# Exploring mutations in a minibinder against a CopG domain protein

The target was a ribbon-helix-helix protein CopG domain-containing protein from the Terrabacteria group.

Target sequence: MYYVYKRHNKAVAMSTPVTTRLERGVLEAVQRRAARARRSRSDTIAELIRLGLDMLRYPGMTFVDGPAGLRAHIAGTGLDVWEIVTVHRAHRRSEDAVLRHLPQLSRRQLRTALAYWSNHREEIDAVLREQERAPEEWSREVAVSGPTGR

Starting binder: MTLEEFKRELAEAKARHEKNMRILDKTADLERERFKGIIDQKDIEELARYRLRIARILYSAKVAEIENKFADS

Modelled complex:
């Protein structure tokens, strides 16, 4: 239960139904992902298409599954988009200051992360709120998460 | 912001960060104990590393904010 898919499903609010044929191996992989995330097959397909389109639109971006859910990430840097946004905000949105603080990041990669954030504000801002929770909250959750009813 | 306020705010941020690190270490120990044999230990360690990473990023951001306030004064 530590691996919870936490993405918002609001992307389908303006949806139009579409039907397509998928190769059997692709469909099986989609079904396994949907089951693991406890989401419908349809929602999983829509999300994967959106992620693929985002990777094409923002060259150098990828997405990482992790214990805190799916995270927008800049490939090769070890940095999530939310981390870059946090540092950028803390340095009053100075690109030069960010690059001095995060020397593994090129200016192009920084701009890619900021462009993604500007177009996915609801997603990234929700991640920021979750990561800004106090460690005491996490500690309390672990203490009350009893595996047994005894 | 005065120089004394600056030094105090940096010390407070550092102290809070050190407290956070201790809480996260204890949280990881509790998870290992309570979920032994129930949850894959690899997943527990991955989450523990990620929480430490979160704490470090937020601390560096707090320091930058304090430094910017001082530079503005």
């Amino acid at each position: 239960m530590y691996y919870v898919y936490k993405r918002h499903n609001k992307a389908v609010a303006m949806s139009t139904p579409v039907t397509t044929r998928l190769e059997r191996g692709v469909l099986e992989a989609v079904q396994r992902r949907a089951a693991r995330a406890r989401r419908s097959r349809s929602d999983t397909i829509a999300e994967l298409i959106r992620l693929g389109l985002d990777m094409l639109r923002y060259p150098g971006m990828t997405f990482v599954d992790g214990p805190a859910g799916l995270r927008a990430h800049i490939a090769g840097t070890g940095l999530d988009v939310w981390e870059i946004v946090t540092v950028h905000r803390a340095h009053r949105r100075s690109e030069d200051a960010v690059l001095r603080h995060l020397p593994q990041l090129s200016r192009r990669q920084l701009r890619t992360a900021l462009a993604y954030w500007s177009n996915h504000r609801e997603e990234i801002d929700a991640v920021l709120r979750e990561q800004e929770r106090a460690p005491e909250e996490w500690s309390r959750e672990v203490a009350v998460s009893g595996p047994t009813g005894r | 912001m005065t120089l004394e306020e600056f030094k105090r705010e940096l010390a407070e941020a550092k102290a809070r960060h050190e407290k956070n690190m201790r809480i996260l270490d204890k949280t990881a120990d509790l998870e290992r104990e309570r979920f032994k044999g129930i949850i894959d230990q690899k997943d527990i360690e991955e989450l523990a590393r990620y929480r430490l990473r979160i704490a470090r990023i937020l601390y560096s951001a707090k320091v930058a904010e304090i430094e910017n306030k001082f530079a503005d004064s």

All structures and binding effects here were predicted by a model, so experiments might show something different.

## Candidate 1: K26E

In the predictions, the binder mutation K26E appeared to be neutral. Neither lysine nor glutamate at this helix 1 position kept in contact with the target, which probably explained why reversing the charge mattered little. The starting design remained the running best.

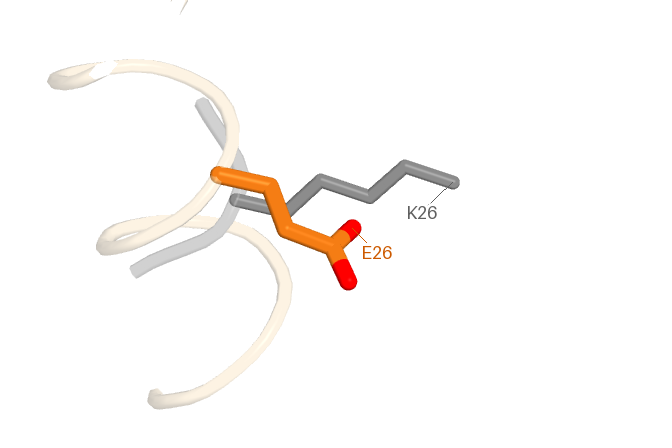
K26E, with the old side chain gray and the new one orange; target residues, blue in other close-ups, are too distant to appear. In every panel, a dashed line is a polar contact in that particular model; the text follows the consensus of the predictions, so the two can differ.

## Candidate 2: L30F, Y50E, R53A

The computed effect of L30F, Y50E and R53A on binding was strongly unfavorable. In the binder, L30 had rested against target V142 and A143, Y50 had hydrogen-bonded to target W82 and Q131, and R53 had formed a salt bridge with target E83. The variant could not be placed reliably, leaving its contacts unknown.

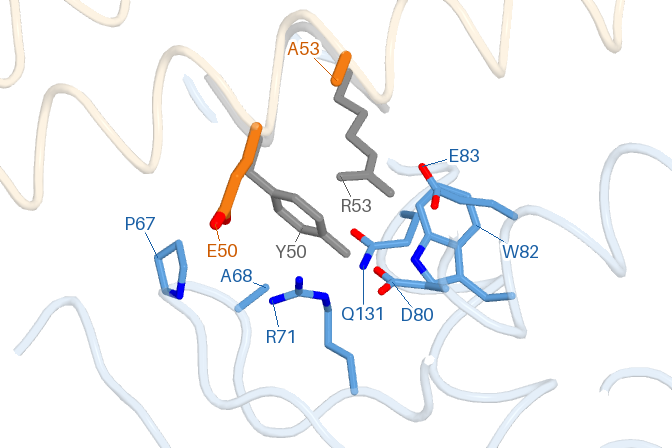
Y50E and R53A, overlaid on the earlier pose near target R71, W82, E83 and Q131.

## Candidate 3: R16Y, R53L, A64S

The bottom line on R16Y, R53L and A64S was much poorer predicted binding. Replacing the arginines removed their salt bridges to target E136 and E83, although binder K19 took over the first. Binder S64 touched target H91 but no longer A90. Lost charge pairing was a plausible cause, though no mutation was tested alone.

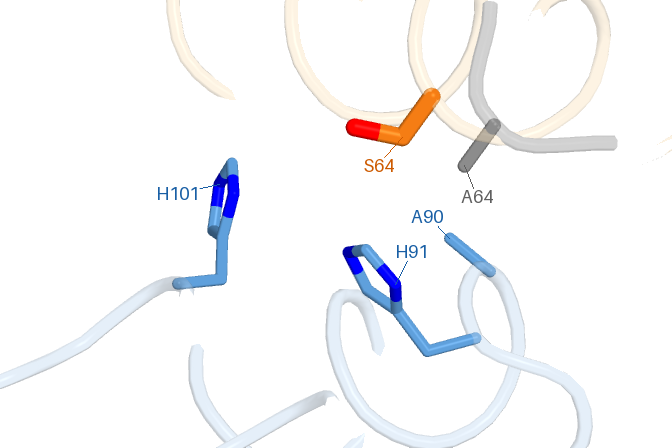
A64S beside target A90, H91 and H101.

## Candidate 4: T27Q, L30M, I57Y

It seemed that T27Q, L30M and I57Y left modelled affinity far lower. Binder T27 and L30 had both met target V142, while I57, on helix 2, had nestled against target W82, E83 and T86. Tyrosine may have been too bulky there, but no dependable structure emerged to check this.

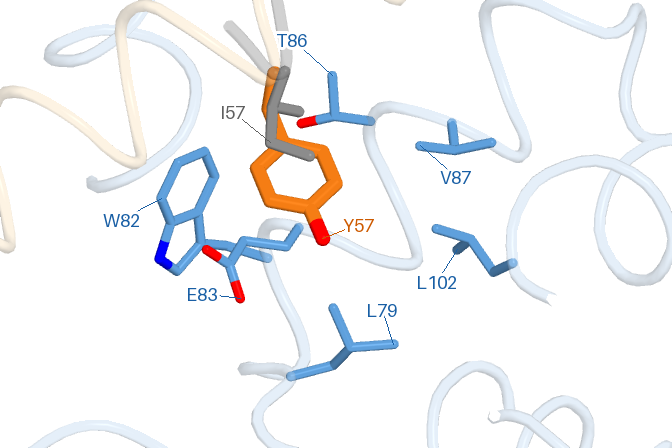
I57Y among target W82, E83, T86 and V87.

## Candidate 5: I23V, E31K, E65H

With I23V, E31K and E65H, predicted engagement with the target faded sharply. Binder positions 23 and 31 kept their partners, H65 only grazed target A90, and binder T27 lost target V142. These modest changes did not explain so large a drop.

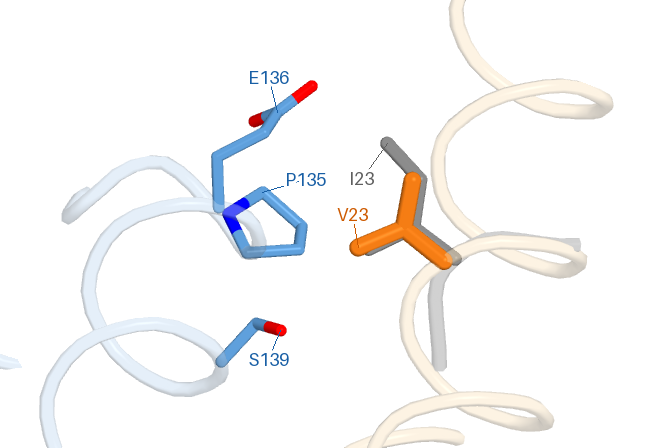
I23V near target P135, E136 and S139.

## Candidate 6: R34K, I39K, A55G

In the model, R34K, I39K and A55G appeared to boost binding. On binder helix 1, K34 kept arginine's hydrogen bonds to the target backbone at V142 and A143 and added one at S145, perhaps because its compact amino group fitted among the carbonyls. Binder loop position 39 traded target Y2 for G149, and position 55 still had no lasting contact. The three shared the credit and entered the running best together.

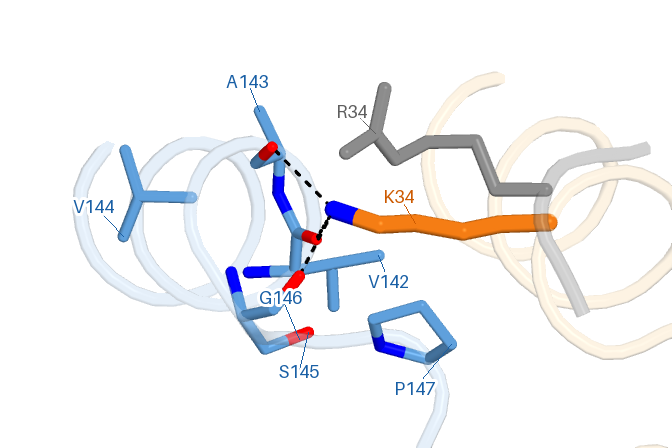
R34K along the target stretch from V142 to P147.

## Candidate 7: I54T

The predicted effect of I54T on binding was favorable. Isoleucine, on binder helix 2, had lain against target W82, Q131 and W138. Threonine kept the first two and hydrogen-bonded to Q131, while binder Y50 gave up its own bond to that residue. A smaller, polar side chain apparently suited this partly polar spot. T54 was carried forward.

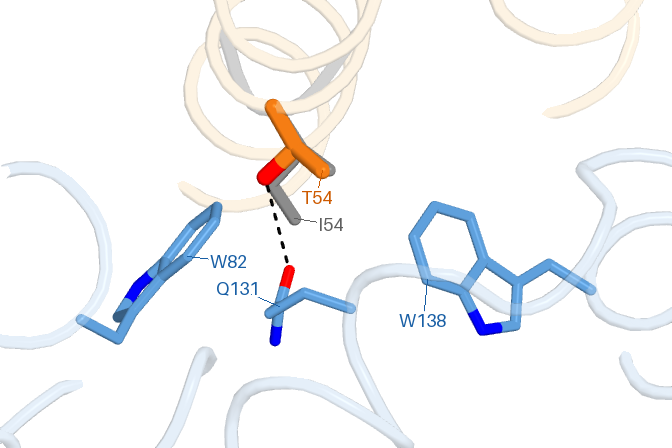
I54T beside target W82, Q131 and W138.

## Candidate 8: N20F, L47F, A61G

N20F, L47F and A61G came down to much poorer computed binding. Binder F20 reached target W138, F47 kept target P67 and A68, and G61 lost a faint contact with target T86. Binder L24 also parted from target P135. The rings may have shifted the fit, or glycine may have loosened helix 2.

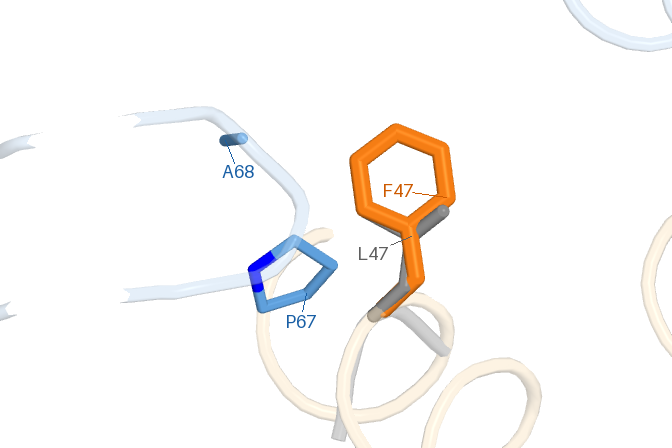
L47F next to target P67 and A68.

## Candidate 9: L30R, F35Y, E65P

L30R, F35Y and E65P seemed to leave predicted affinity lower. Binder position 30 exchanged nonpolar contacts with target V142 and A143 for a hydrogen bond to S139, and binder Y35 lost target G149. Proline may have distorted helix 2, since nearby binder N68 lost its bond to the backbone of target A90.

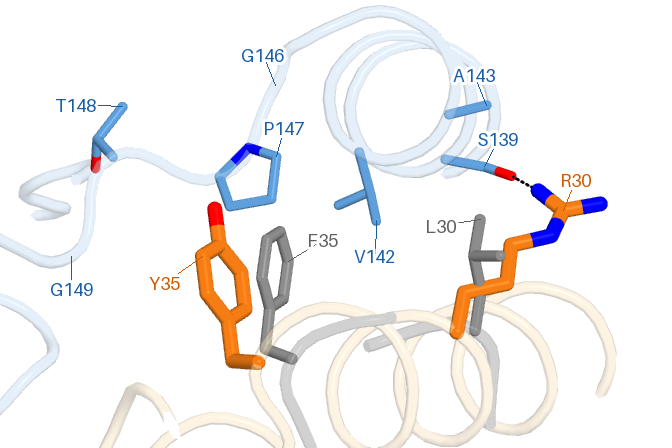
F35Y and L30R near target S139, V142, A143 and P147.

## Candidate 10: I23E, T27L, I57L

With I23E, T27L and I57L, modelled engagement with the target intensified. Binder L27 added target W138 to its contacts with S139 and V142, and binder L57 added target V87. Binder E23 sat near the like-charged target E136, which gained a salt bridge from binder K19. Broader hydrophobic packing may have outweighed both that repulsion and the loss of binder T54's bond to target Q131. All three mutations joined the running best.

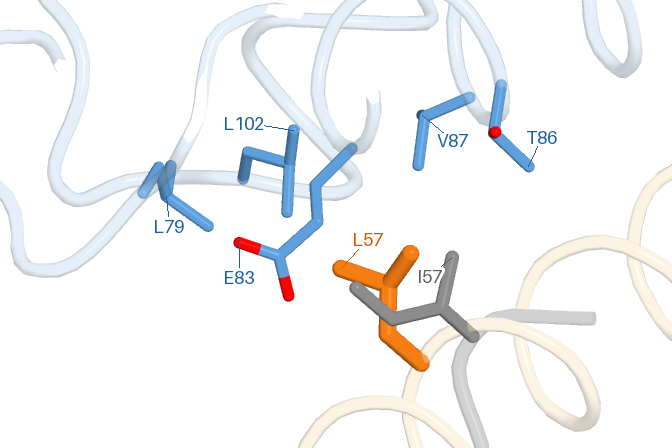
I57L among target L79, E83, T86, V87 and L102.

## Candidate 11: L27F

By prediction, L27F appeared neutral for binding. The ring kept leucine's contacts with target W138 and V142 but lost S139, suggesting that either hydrophobic side chain could cover this patch. The running best kept L27.

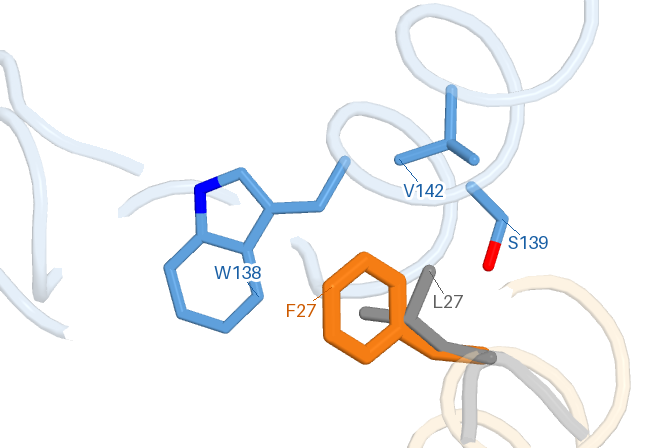
L27F facing target W138, S139 and V142.

## Candidate 12: A64D

The modelled effect of A64D on binding was unfavorable. Aspartate, on binder helix 2, retained alanine's contact with target H91 and added hydrogen bonds to H91 and H101, but binder L57 lost target V87. Stripping water from a charged group and disturbing nearby packing may have cost more than the new bonds returned.

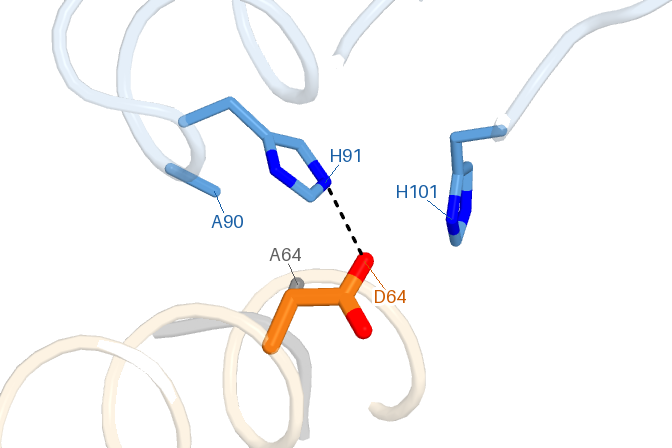
A64D beside target A90, H91 and H101.

## Candidate 13: D43M, Y50F, L57N

The upshot of D43M, Y50F and L57N was poorer predicted binding. Without its hydroxyl, binder position 50 lost hydrogen bonds to target R71, D80 and W82. Binder N57 bonded to target E83 but gave up leucine's packing, and binder M43 merely brushed target P67. Any of these losses could have contributed.

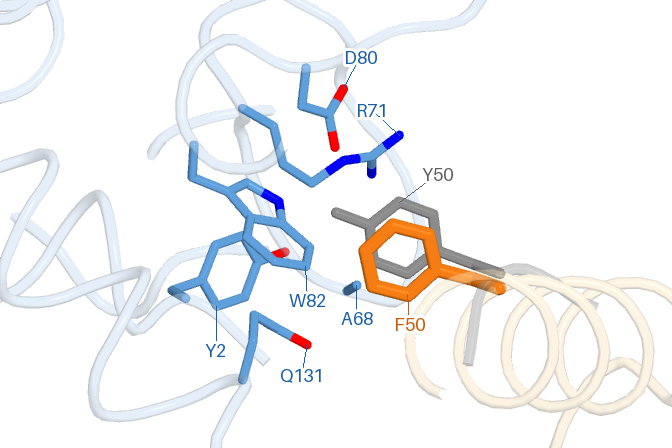
Y50F among target A68, R71, D80, W82 and Q131.

## Candidate 14: E23K, L24M, E65D

It seemed that E23K, L24M and E65D left computed affinity far lower. Binder K23 paired with target E136, but binder K19 lost that pairing, so no salt bridge was gained overall. Binder M24 lost target W138, binder N68 lost its bond to target H91, and position 65 stayed peripheral. Relieving a repulsion was apparently not enough to offset the other changes.

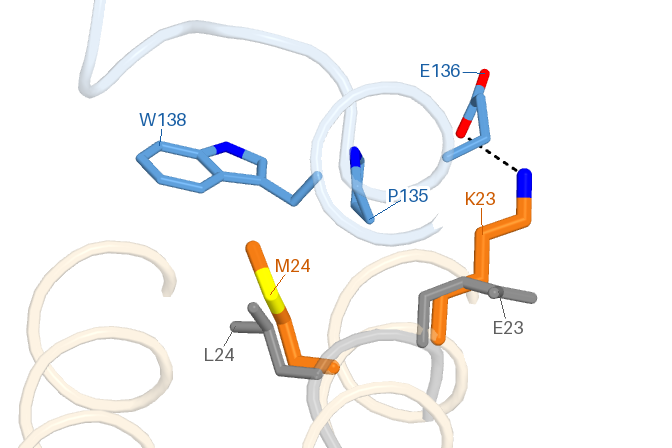
E23K and L24M near target P135, E136 and W138.

## Candidate 15: A28F, L30A, K34R

The A28F, L30A and K34R variant's predicted engagement faded greatly. Binder F28 and A30 had no stable target partner, and R34 lacked lysine's bonds to the target backbone. Arginine had made two of those bonds in the starting design, so its fit probably depended on its neighbors, several of which now lost target V142.

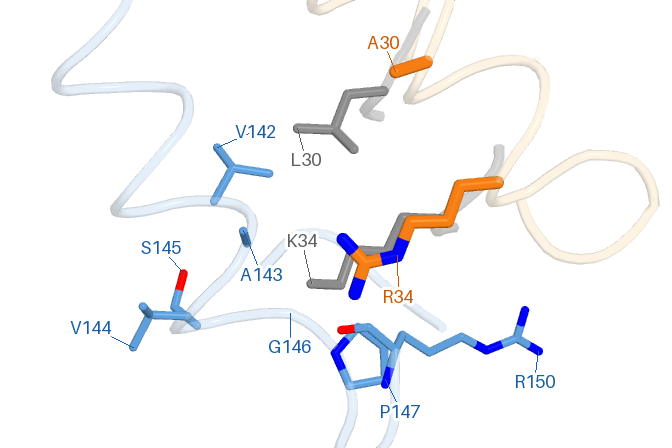
K34R and L30A along target V142 to P147.

## Candidate 16: S60P

In the model, S60P appeared to compromise binding. Serine's hydrogen bond to target H101 disappeared, as did the contacts of binder L57 with target V87 and binder N68 with target H91. Proline lacks both a hydroxyl and a backbone NH, so it plausibly disturbed helix 2 as well as removing a bond.

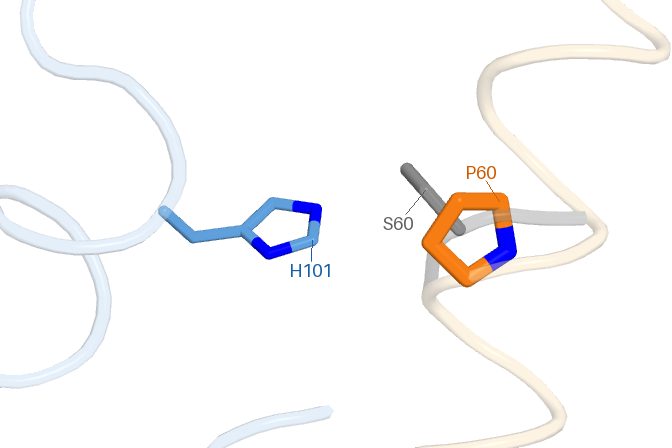
S60P opposite target H101.

## Candidate 17: L30M, K34M, L58M

The computed effect of L30M, K34M and L58M on binding was essentially null. Binder M30 still covered target V142, M34 traded backbone hydrogen bonds for packing against target G146 and P147, and binder M58 met target W82, Q131 and E132 more fully. Added packing may have balanced the lost bonds. The running best was unchanged.

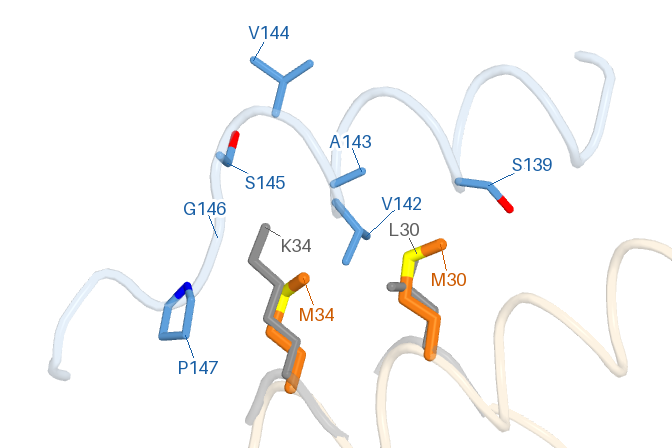
K34M and L30M near target V142, A143, G146 and P147.

## Candidate 18: L30N, R51V, E65I

The bottom line on L30N, R51V and E65I was far poorer predicted binding. Binder N30 let go of target S139 and V142, position 51 switched from target W138 to Y2, and binder L24 also lost W138. Closer contact between binder I65 and target A90 apparently could not compensate for uncovering that hydrophobic patch.

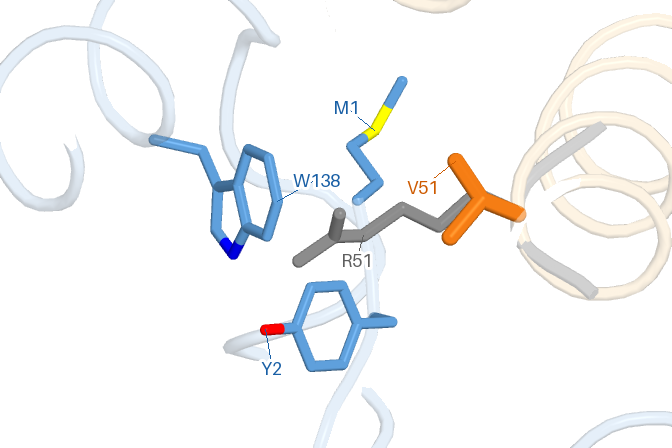
R51V with target M1, Y2 and W138.

## The resulting design

Candidate 10 was the overall best, with far better predicted binding than the start. It carried I23E, T27L, R34K, I39K, I54T, A55G and I57L.

Final binder: MTLEEFKRELAEAKARHEKNMRELDKLADLEREKFKGIKDQKDIEELARYRLRTGRLLYSAKVAEIENKFADS

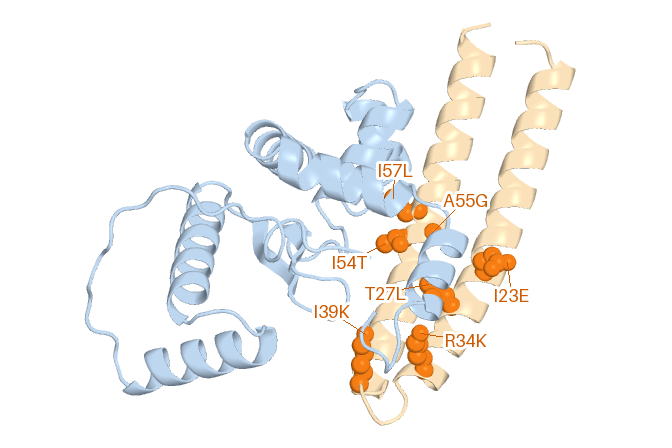
The final complex, with the target pale blue, the binder pale orange and mutated side chains as orange spheres.

## What the predictions favored

On binder helix 1, the predictions favored sizeable hydrophobic side chains at 24, 27 and 30, covering target P135, W138 and V142. Lysine at binder position 34 suited the target backbone around A143, though methionine was tolerated alongside other mutations.

On binder helix 2, they favored Y50 with its hydrogen-bonding hydroxyl, R53 opposite target E83, threonine at 54, leucine at 57, S60 facing target H101 and alanine at 64. Of these, only 54, 60 and 64 were tested singly, so the other preferences were less certain.

The predictions disfavored proline in helix 2, aspartate at 64, and combinations that put a small or polar residue at 30 or removed the polar groups at 50 and 53. A new hydrogen bond or salt bridge was no guarantee of a predicted gain when existing packing was lost with it.